Scientist: The target is a HIT family protein: MLIDKPIGRLTNFYLLGSIEPDRPAQSLVVPFRHMATLFELNSAEWAELGNALQVAKSFLDPFRPSGWTIGWNVGAIAGQEVFHAHLHVVARFAEEPTAGRGIHALFRTP

The starting binder is a nanobody: EVQLQASGGGLVQAGGSLRLSCAASGSGFRILMWAWYRQSPGKERELVAKSLAGRISYADSVKGRFTISNDAAKNTVDLQMNSLKPEDTAVYYCNAVYLDTGTEPATVGDVWGQGTQVTVSS

Predicted structure:
Amino acid sequence: MLIDKPIGRLTNFYLLGSIEPDRPAQSLVVPFRHMATLFELNSAEWAELGNALQVAKSFLDPFRPSGWTIGWNVGAIAGQEVFHAHLHVVARFAEEPTAGRGIHALFRTP
Amino acid sequence: EVQLQASGGGLVQAGGSLRLSCAASGSGFRILMWAWYRQSPGKERELVAKSLAGRISYADSVKGRFTISNDAAKNTVDLQMNSLKPEDTAVYYCNAVYLDTGTEPATVGDVWGQGTQVTVSS
Repeated sequence: MLIDKPIGRLTNFYLLGSIEPDRPAQSLVVPFRHMATLFELNSAEWAELGNALQVAKSFLDPFRPSGWTIGWNVGAIAGQEVFHAHLHVVARFAEEPTAGRGIHALFRTP
Repeated sequence: EVQLQASGGGLVQAGGSLRLSCAASGSGFRILMWAWYRQSPGKERELVAKSLAGRISYADSVKGRFTISNDAAKNTVDLQMNSLKPEDTAVYYCNAVYLDTGTEPATVGDVWGQGTQVTVSS
């Protein structure tokens, strides 16, 4: 249960929380300036991204995750559905059915 | 401000059962995660059971004997403890992680009950 909620605001990015029954808990790091992909971030945005990542992590730390999967979907073929850049910071837990499966799972057949 | 009140502990013989309850009170919040932890003297606090967004998990040592359940309408969580063993003796703590909806931007809170003693005699 729950929904996308604003959890913070920095100079170049805002942060959302996404906690739903059938999906892993995550934070999203979203630039205020419109661009489709991370490859279009400017130098100030790149310089702030580390701090943004730490803030995004701190929103999820109370859940005591065992690990993290962090990444961008870039382009529709890679799963991007909203064409405004956003970084996924996903909390991972030992008890989840997919524990141990990260980005490398893309190389496995259905 | 969210507060947790735990209850239901006590003394029970090995093989017996107890039910712990924990209630959250306050305003402007939504519980995102419930957990039960326990701590024996000289040991670190350990996770016993967890319910996060409907996903439930248990420590290996209690699987099949303990059941966590919650009531979203009442903002309560219970831990049904069956087939109790002397090694289950500990102070049990409920824990909740909640969304504070009374602020913009919203924040996540992490709150603990005061603990309740469970003693299992042989």

With each chain numbered sequentially, rather than by an antibody scheme, how does it sit?

Colleague: All the structures and outcomes here are computed, not measured. The binder's Leu32, Met33, Leu52, Val97 and Val108 gather on a hydrophobic patch formed by target Phe59, Pro62, Phe63 and Phe93. Binder Lys50 makes a salt bridge with target Glu95, while binder Asn95 and Asp110 hold target Arg64. CDR3 also runs along the target's N-terminal stretch. This design is our first reference.

Scientist: What happens with Arg55Tyr/Asn95Tyr?

Colleague: That is expected to hurt badly. In the reference, Arg55 in CDR2 grazes target residues Pro21 to Pro24, and Asn95 in CDR3 hydrogen-bonds to target Arg64. With both tyrosines, the binder has no reliable placement, so neither substitution can be singled out. The reference stays.

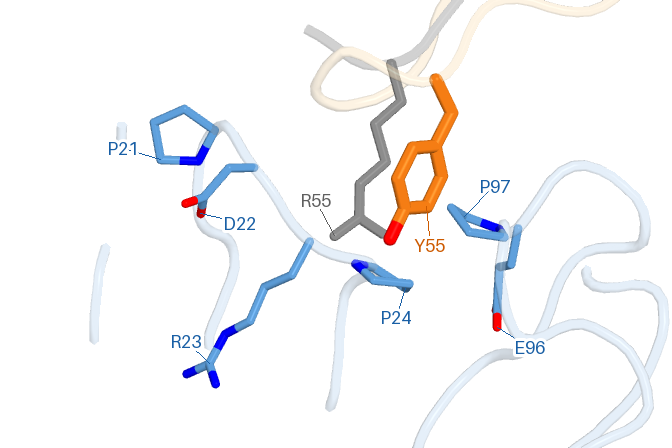
Arg55Tyr near target Pro21 to Pro24, with the old side chain gray, the new one orange and target residues blue. Only one of the repeated predictions is pictured each time, with dashes for its possible hydrogen bonds; some don't hold up in repeat predictions, and the text doesn't count them.

Scientist: And Lys50Val?

Colleague: A much weaker binder is expected. Valine is short and uncharged, so it cannot replace the salt bridge from CDR2 to target Glu95, and no dependable binding arrangement emerges. That suggests the lysine helps anchor the binder, and it stays.

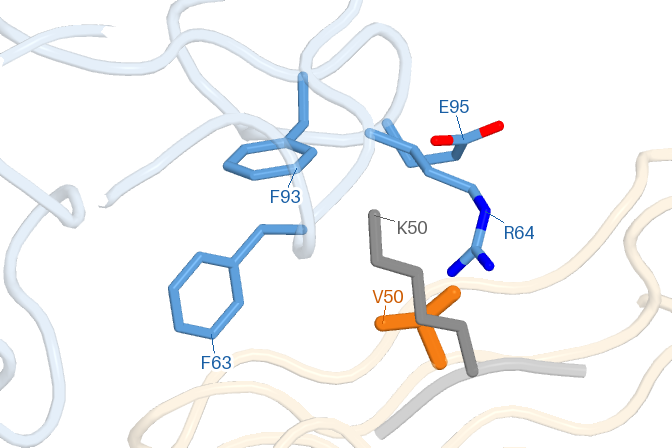
Lys50Val beside target Phe63, Arg64, Phe93 and Glu95.

Scientist: What about Ala53Leu/Thr103Ser?

Colleague: The pair is expected to help. Ala53 in CDR2 only brushes target Glu20 and Pro21, whereas the longer leucine rests against both and Ile19. Position 103 in CDR3 makes no lasting contact either way. Binder Ala106 gains target Leu2, and binder Pro105 loses target Gly8. Neither substitution is tested alone, and both enter the reference.

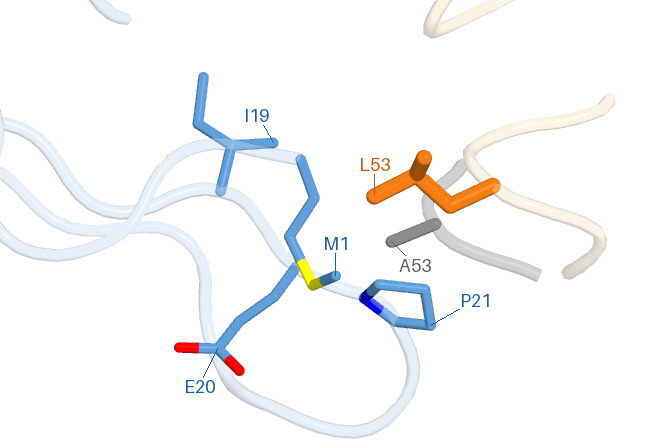
Ala53Leu with target Met1, Ile19, Glu20 and Pro21.

Scientist: How does Ala106Tyr fare?

Colleague: Little change is expected. This CDR3 residue keeps its backbone hydrogen bond to target Pro6, and the ring extends its packing from target Leu2 to Lys5 and Pro6. The extra contact brings no evident benefit, so alanine stays.

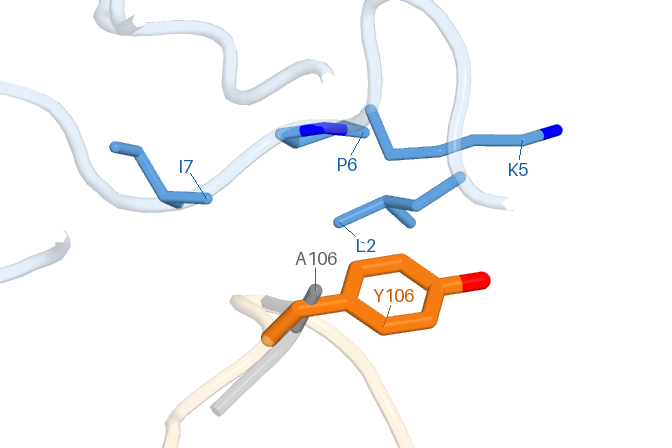
Ala106Tyr alongside target Leu2, Lys5, Pro6 and Ile7.

Scientist: And Arg55Val/Ala106Trp?

Colleague: This is expected to be a far weaker binder. In the reference, Arg55 now lies against target Glu95 and Glu96, and Ala106 meets target Leu2 and Pro6. The variant cannot be placed with confidence and is dropped. Losing a positive charge beside acidic residues could matter, as could tryptophan's bulk, but this round cannot separate them.

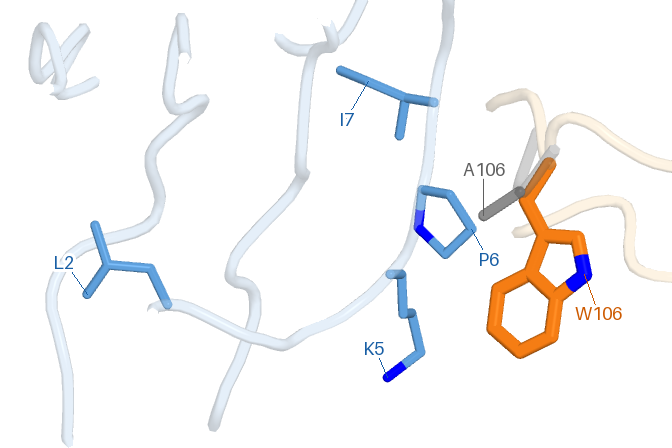
Ala106Trp alongside target Leu2, Lys5, Pro6 and Ile7.

Scientist: What does Leu32Ala do?

Colleague: It is expected to give a stronger binder. Leu32 in CDR1 touches target Ile19 and Phe63. Alanine keeps only Phe63, while binder Leu99 picks up target Ile19. Perhaps the smaller side chain lets the neighbouring loops settle more comfortably. Ala32 joins the reference.

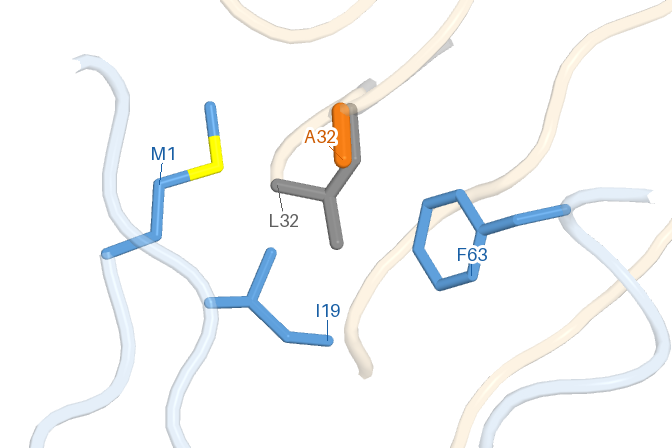
Leu32Ala among target Met1, Ile19 and Phe63.

Scientist: How about Leu53Asn?

Colleague: Binding is expected to be about the same. Asparagine keeps target Pro21 but gives up Ile19 and Glu20, and binder Leu99 also loses target Ile19. Meanwhile, binder Arg30 gains a hydrogen bond to the target's Ile19 backbone and a salt bridge to its Glu20, and binder Tyr37 bonds to target Arg64. Polar contacts may offset the lost packing. Leucine is retained.

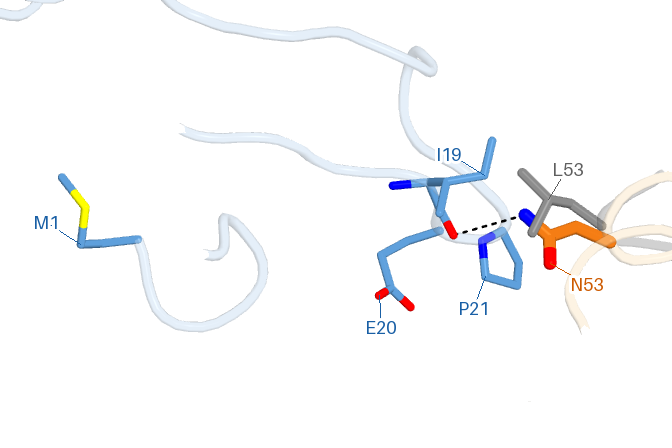
Leu53Asn with target Met1, Ile19, Glu20 and Pro21.

Scientist: And Leu52Met/Leu99Ile?

Colleague: No real difference is expected. Methionine in CDR2 still lies on target Phe63 and Phe93, and isoleucine in CDR3 still meets target Met1, Leu2 and Ile19. Similar hydrophobic side chains seem to do the same jobs. The reference keeps both leucines.

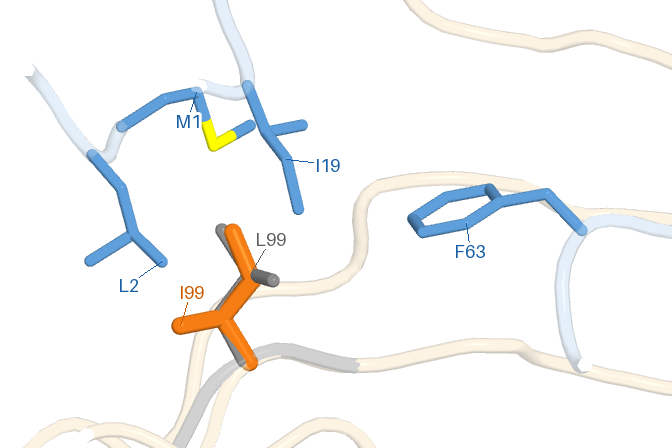
Leu99Ile near target Met1, Leu2, Ile19 and Phe63.

Scientist: What comes of Val97Lys?

Colleague: It is expected to hurt severely. Lysine still touches target Pro62 and Phe63, but binder Asn95 and Asp110 both release target Arg64, and binder Leu99 loses target Ile19. A positive charge probably sits poorly on a hydrophobic patch next to an arginine. Valine stays in CDR3.

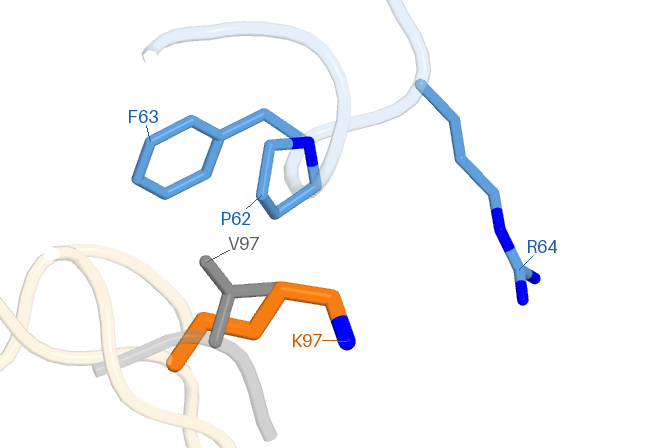
Val97Lys against target Pro62, Phe63 and Arg64.

Scientist: And Ser57Asn/Asp110Pro?

Colleague: A much weaker binder is expected, so neither is kept. Asn57 in CDR2 touches target Glu95 without serine's hydrogen bond. Pro110 in CDR3 loses the salt bridge to target Arg64 and most of the contact with Pro62. Binder Asn95 also releases that arginine, though binder Tyr37 bonds to it. The lost charge pair is a plausible cause, but is not isolated.

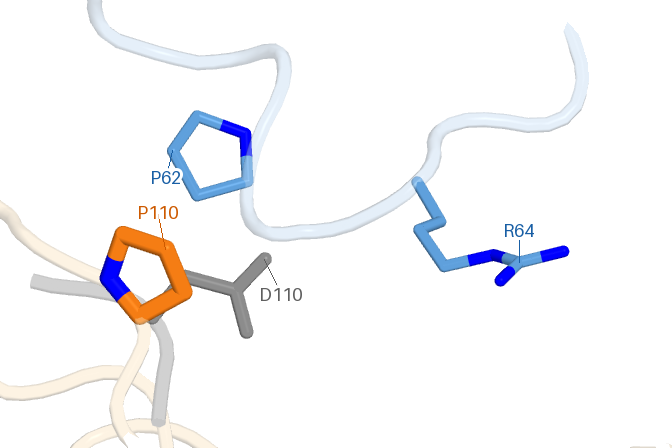
Asp110Pro beside target Pro62 and Arg64.

Scientist: What about Pro105Phe?

Colleague: That is expected to help. Proline in CDR3 contacts only target Ile7, whereas phenylalanine spans Pro6, Ile7, Gly8 and Arg9. Its broad ring probably covers this strand better. Binder Arg30 also bonds to the target's Leu2 backbone, binder Ala32 reaches target Met1, and binder Leu99 trades target Ile19 for Ile3. This becomes the reference.

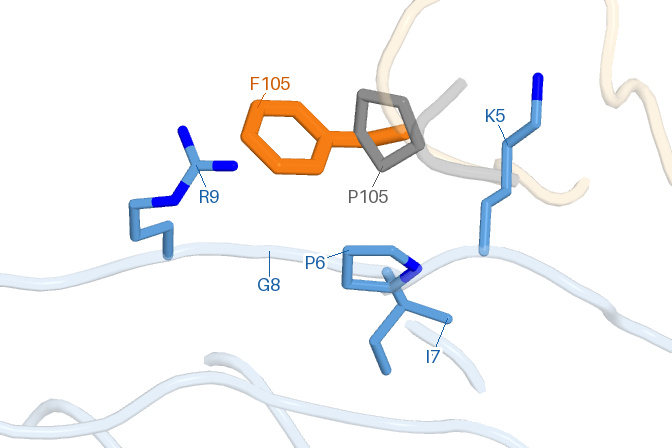
Pro105Phe along target Lys5 to Arg9.

Scientist: How does Thr107Ser do?

Colleague: It is expected to be neutral. Either side chain at this CDR3 position only skims target Phe59, so the missing methyl group apparently matters little. Threonine remains.

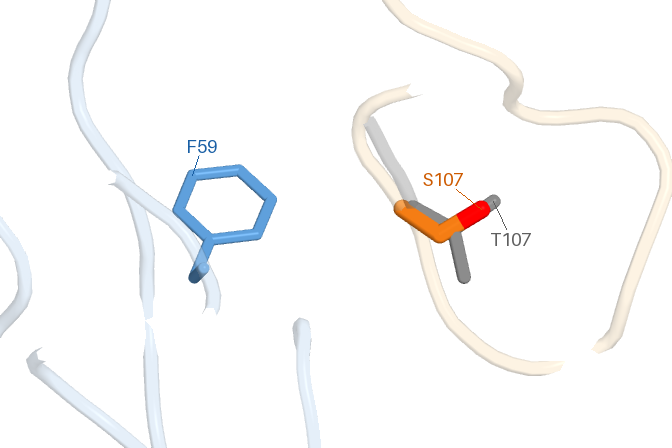
Thr107Ser near target Phe59.

Scientist: And Val108Tyr?

Colleague: It is expected to weaken binding greatly. Valine in CDR3 sits on target Phe59, Pro62 and Phe63. Tyrosine keeps the phenylalanines but exchanges Pro62 for Ile19, while binder Arg30 and Ala32 lose their hold on the target's N-terminus. Although binder Leu99 gains target Lys5, the large ring may be shifting the binder's seat. Valine stays.

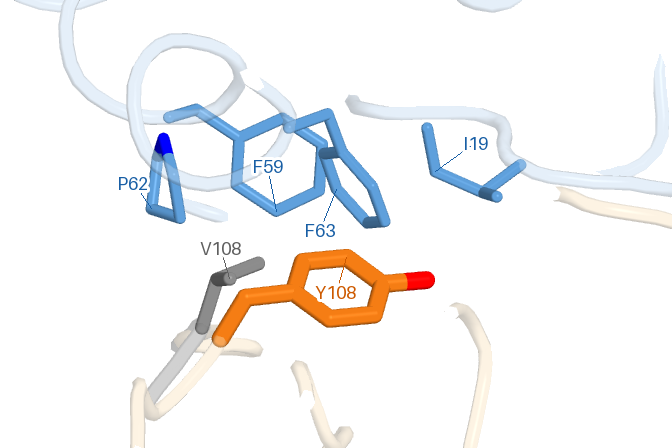
Val108Tyr among target Ile19, Phe59, Pro62 and Phe63.

Scientist: What happens with Thr101Lys?

Colleague: Similar binding is expected. Threonine in CDR3 touches target Lys5 and makes a backbone hydrogen bond with it, while lysine lies against target Leu2 instead. Elsewhere, gains such as a salt bridge from binder Arg55 to target Asp22 may balance losses at binder Arg30, Leu53 and Ser57. The reference is unchanged.

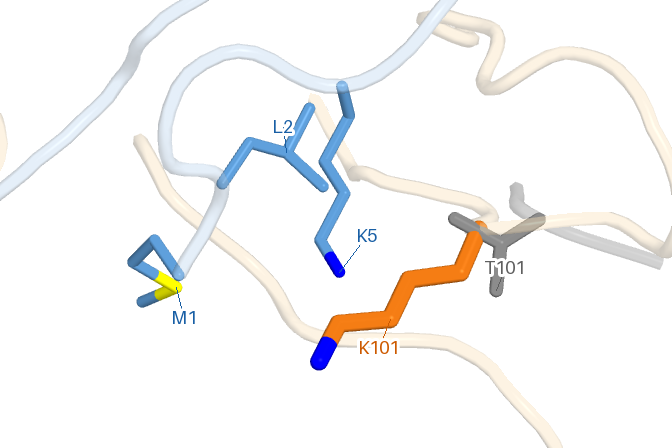
Thr101Lys near target Met1, Leu2 and Lys5.

Scientist: And Met33Gln?

Colleague: It is expected neither to help nor to hurt. Glutamine, similar in length, preserves this CDR1 contact with target Phe63. Binder Asn95 loses its hydrogen bond to target Arg64, which suggests that bond alone is dispensable. Methionine is kept.

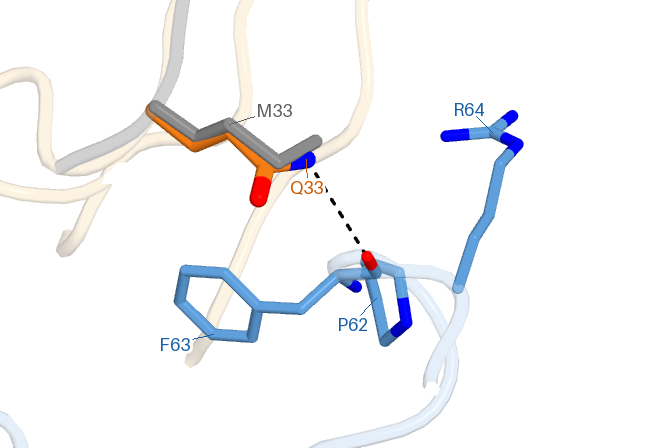
Met33Gln beside target Pro62, Phe63 and Arg64.

Scientist: How about Ser57Lys?

Colleague: No appreciable change is expected. Lysine in CDR2 touches target Glu95 as serine does, without forming a salt bridge, and binder Arg55 loses contact with that glutamate. A nearby opposite charge does not guarantee a gain. Serine stays.

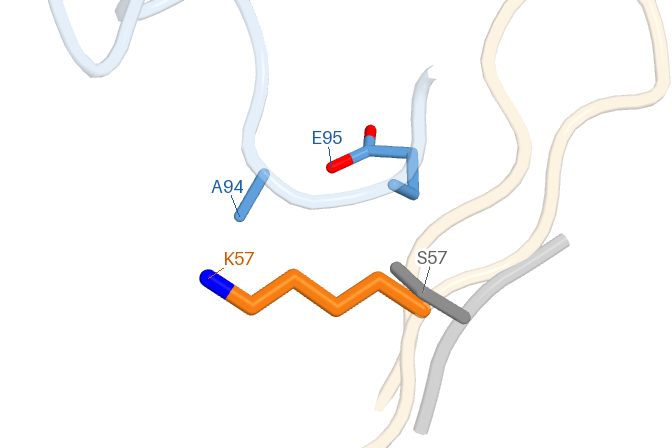
Ser57Lys next to target Ala94 and Glu95.

Scientist: And Leu53Pro/Ser103Lys?

Colleague: The pair is expected to hurt and is dropped. Proline keeps target Pro21 but loses Ile19 and Glu20, while Lys103 preserves serine's backbone hydrogen bond to target Lys5. Binder Lys50 and Arg55 both leave target Glu95, with the lysine turning to the backbone of target Phe63 and Arg64. Since Asn53 sheds the same packing harmlessly, the broken salt bridge seems a likelier cause, though either substitution could be responsible.

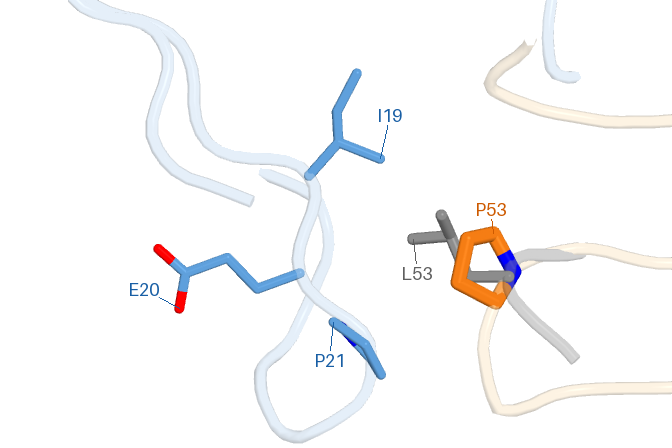
Leu53Pro with target Ile19, Glu20 and Pro21.

Scientist: Which design comes out best overall?

Colleague: The one carrying Leu32Ala/Ala53Leu/Thr103Ser/Pro105Phe, which has a confidently predicted interface and is expected to be a much stronger binder than the start: EVQLQASGGGLVQAGGSLRLSCAASGSGFRIAMWAWYRQSPGKERELVAKSLLGRISYADSVKGRFTISNDAAKNTVDLQMNSLKPEDTAVYYCNAVYLDTGSEFATVGDVWGQGTQVTVSS

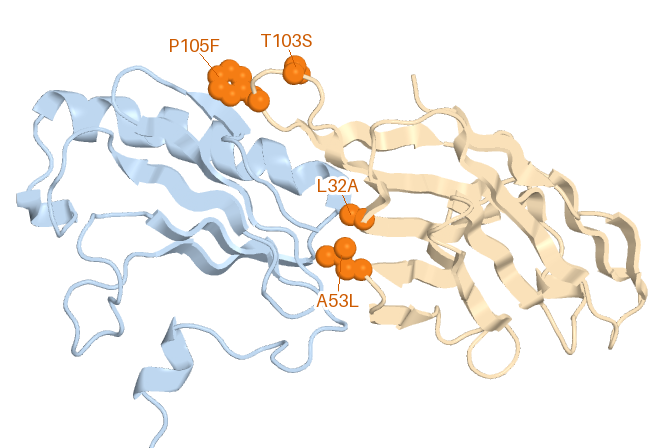
The final complex, with the target pale blue, the binder pale orange and side chains that differ from the start as orange spheres.

Scientist: So what does this target want from a binder?

Colleague: The predictions favor modestly sized hydrophobic side chains around target Phe59, Pro62 and Phe63: alanine at binder position 32, valines at 97 and 108, and leucine or methionine at 52. Beside that patch, they favor salt bridges from binder Lys50 to target Glu95 and from binder Asp110 to target Arg64. Along the target's N-terminal stretch, they favor phenylalanine at binder position 105, next to the backbone hydrogen bond from 106.

Binder positions 33, 53, 57, 101, 106 and 107 each tolerate an alternative without a predicted gain. Keeping Arg55 is prudent, although it is only replaced alongside other substitutions. The predictions argue against a positive charge at 97, a bulky ring at 108, and changes that break either salt bridge.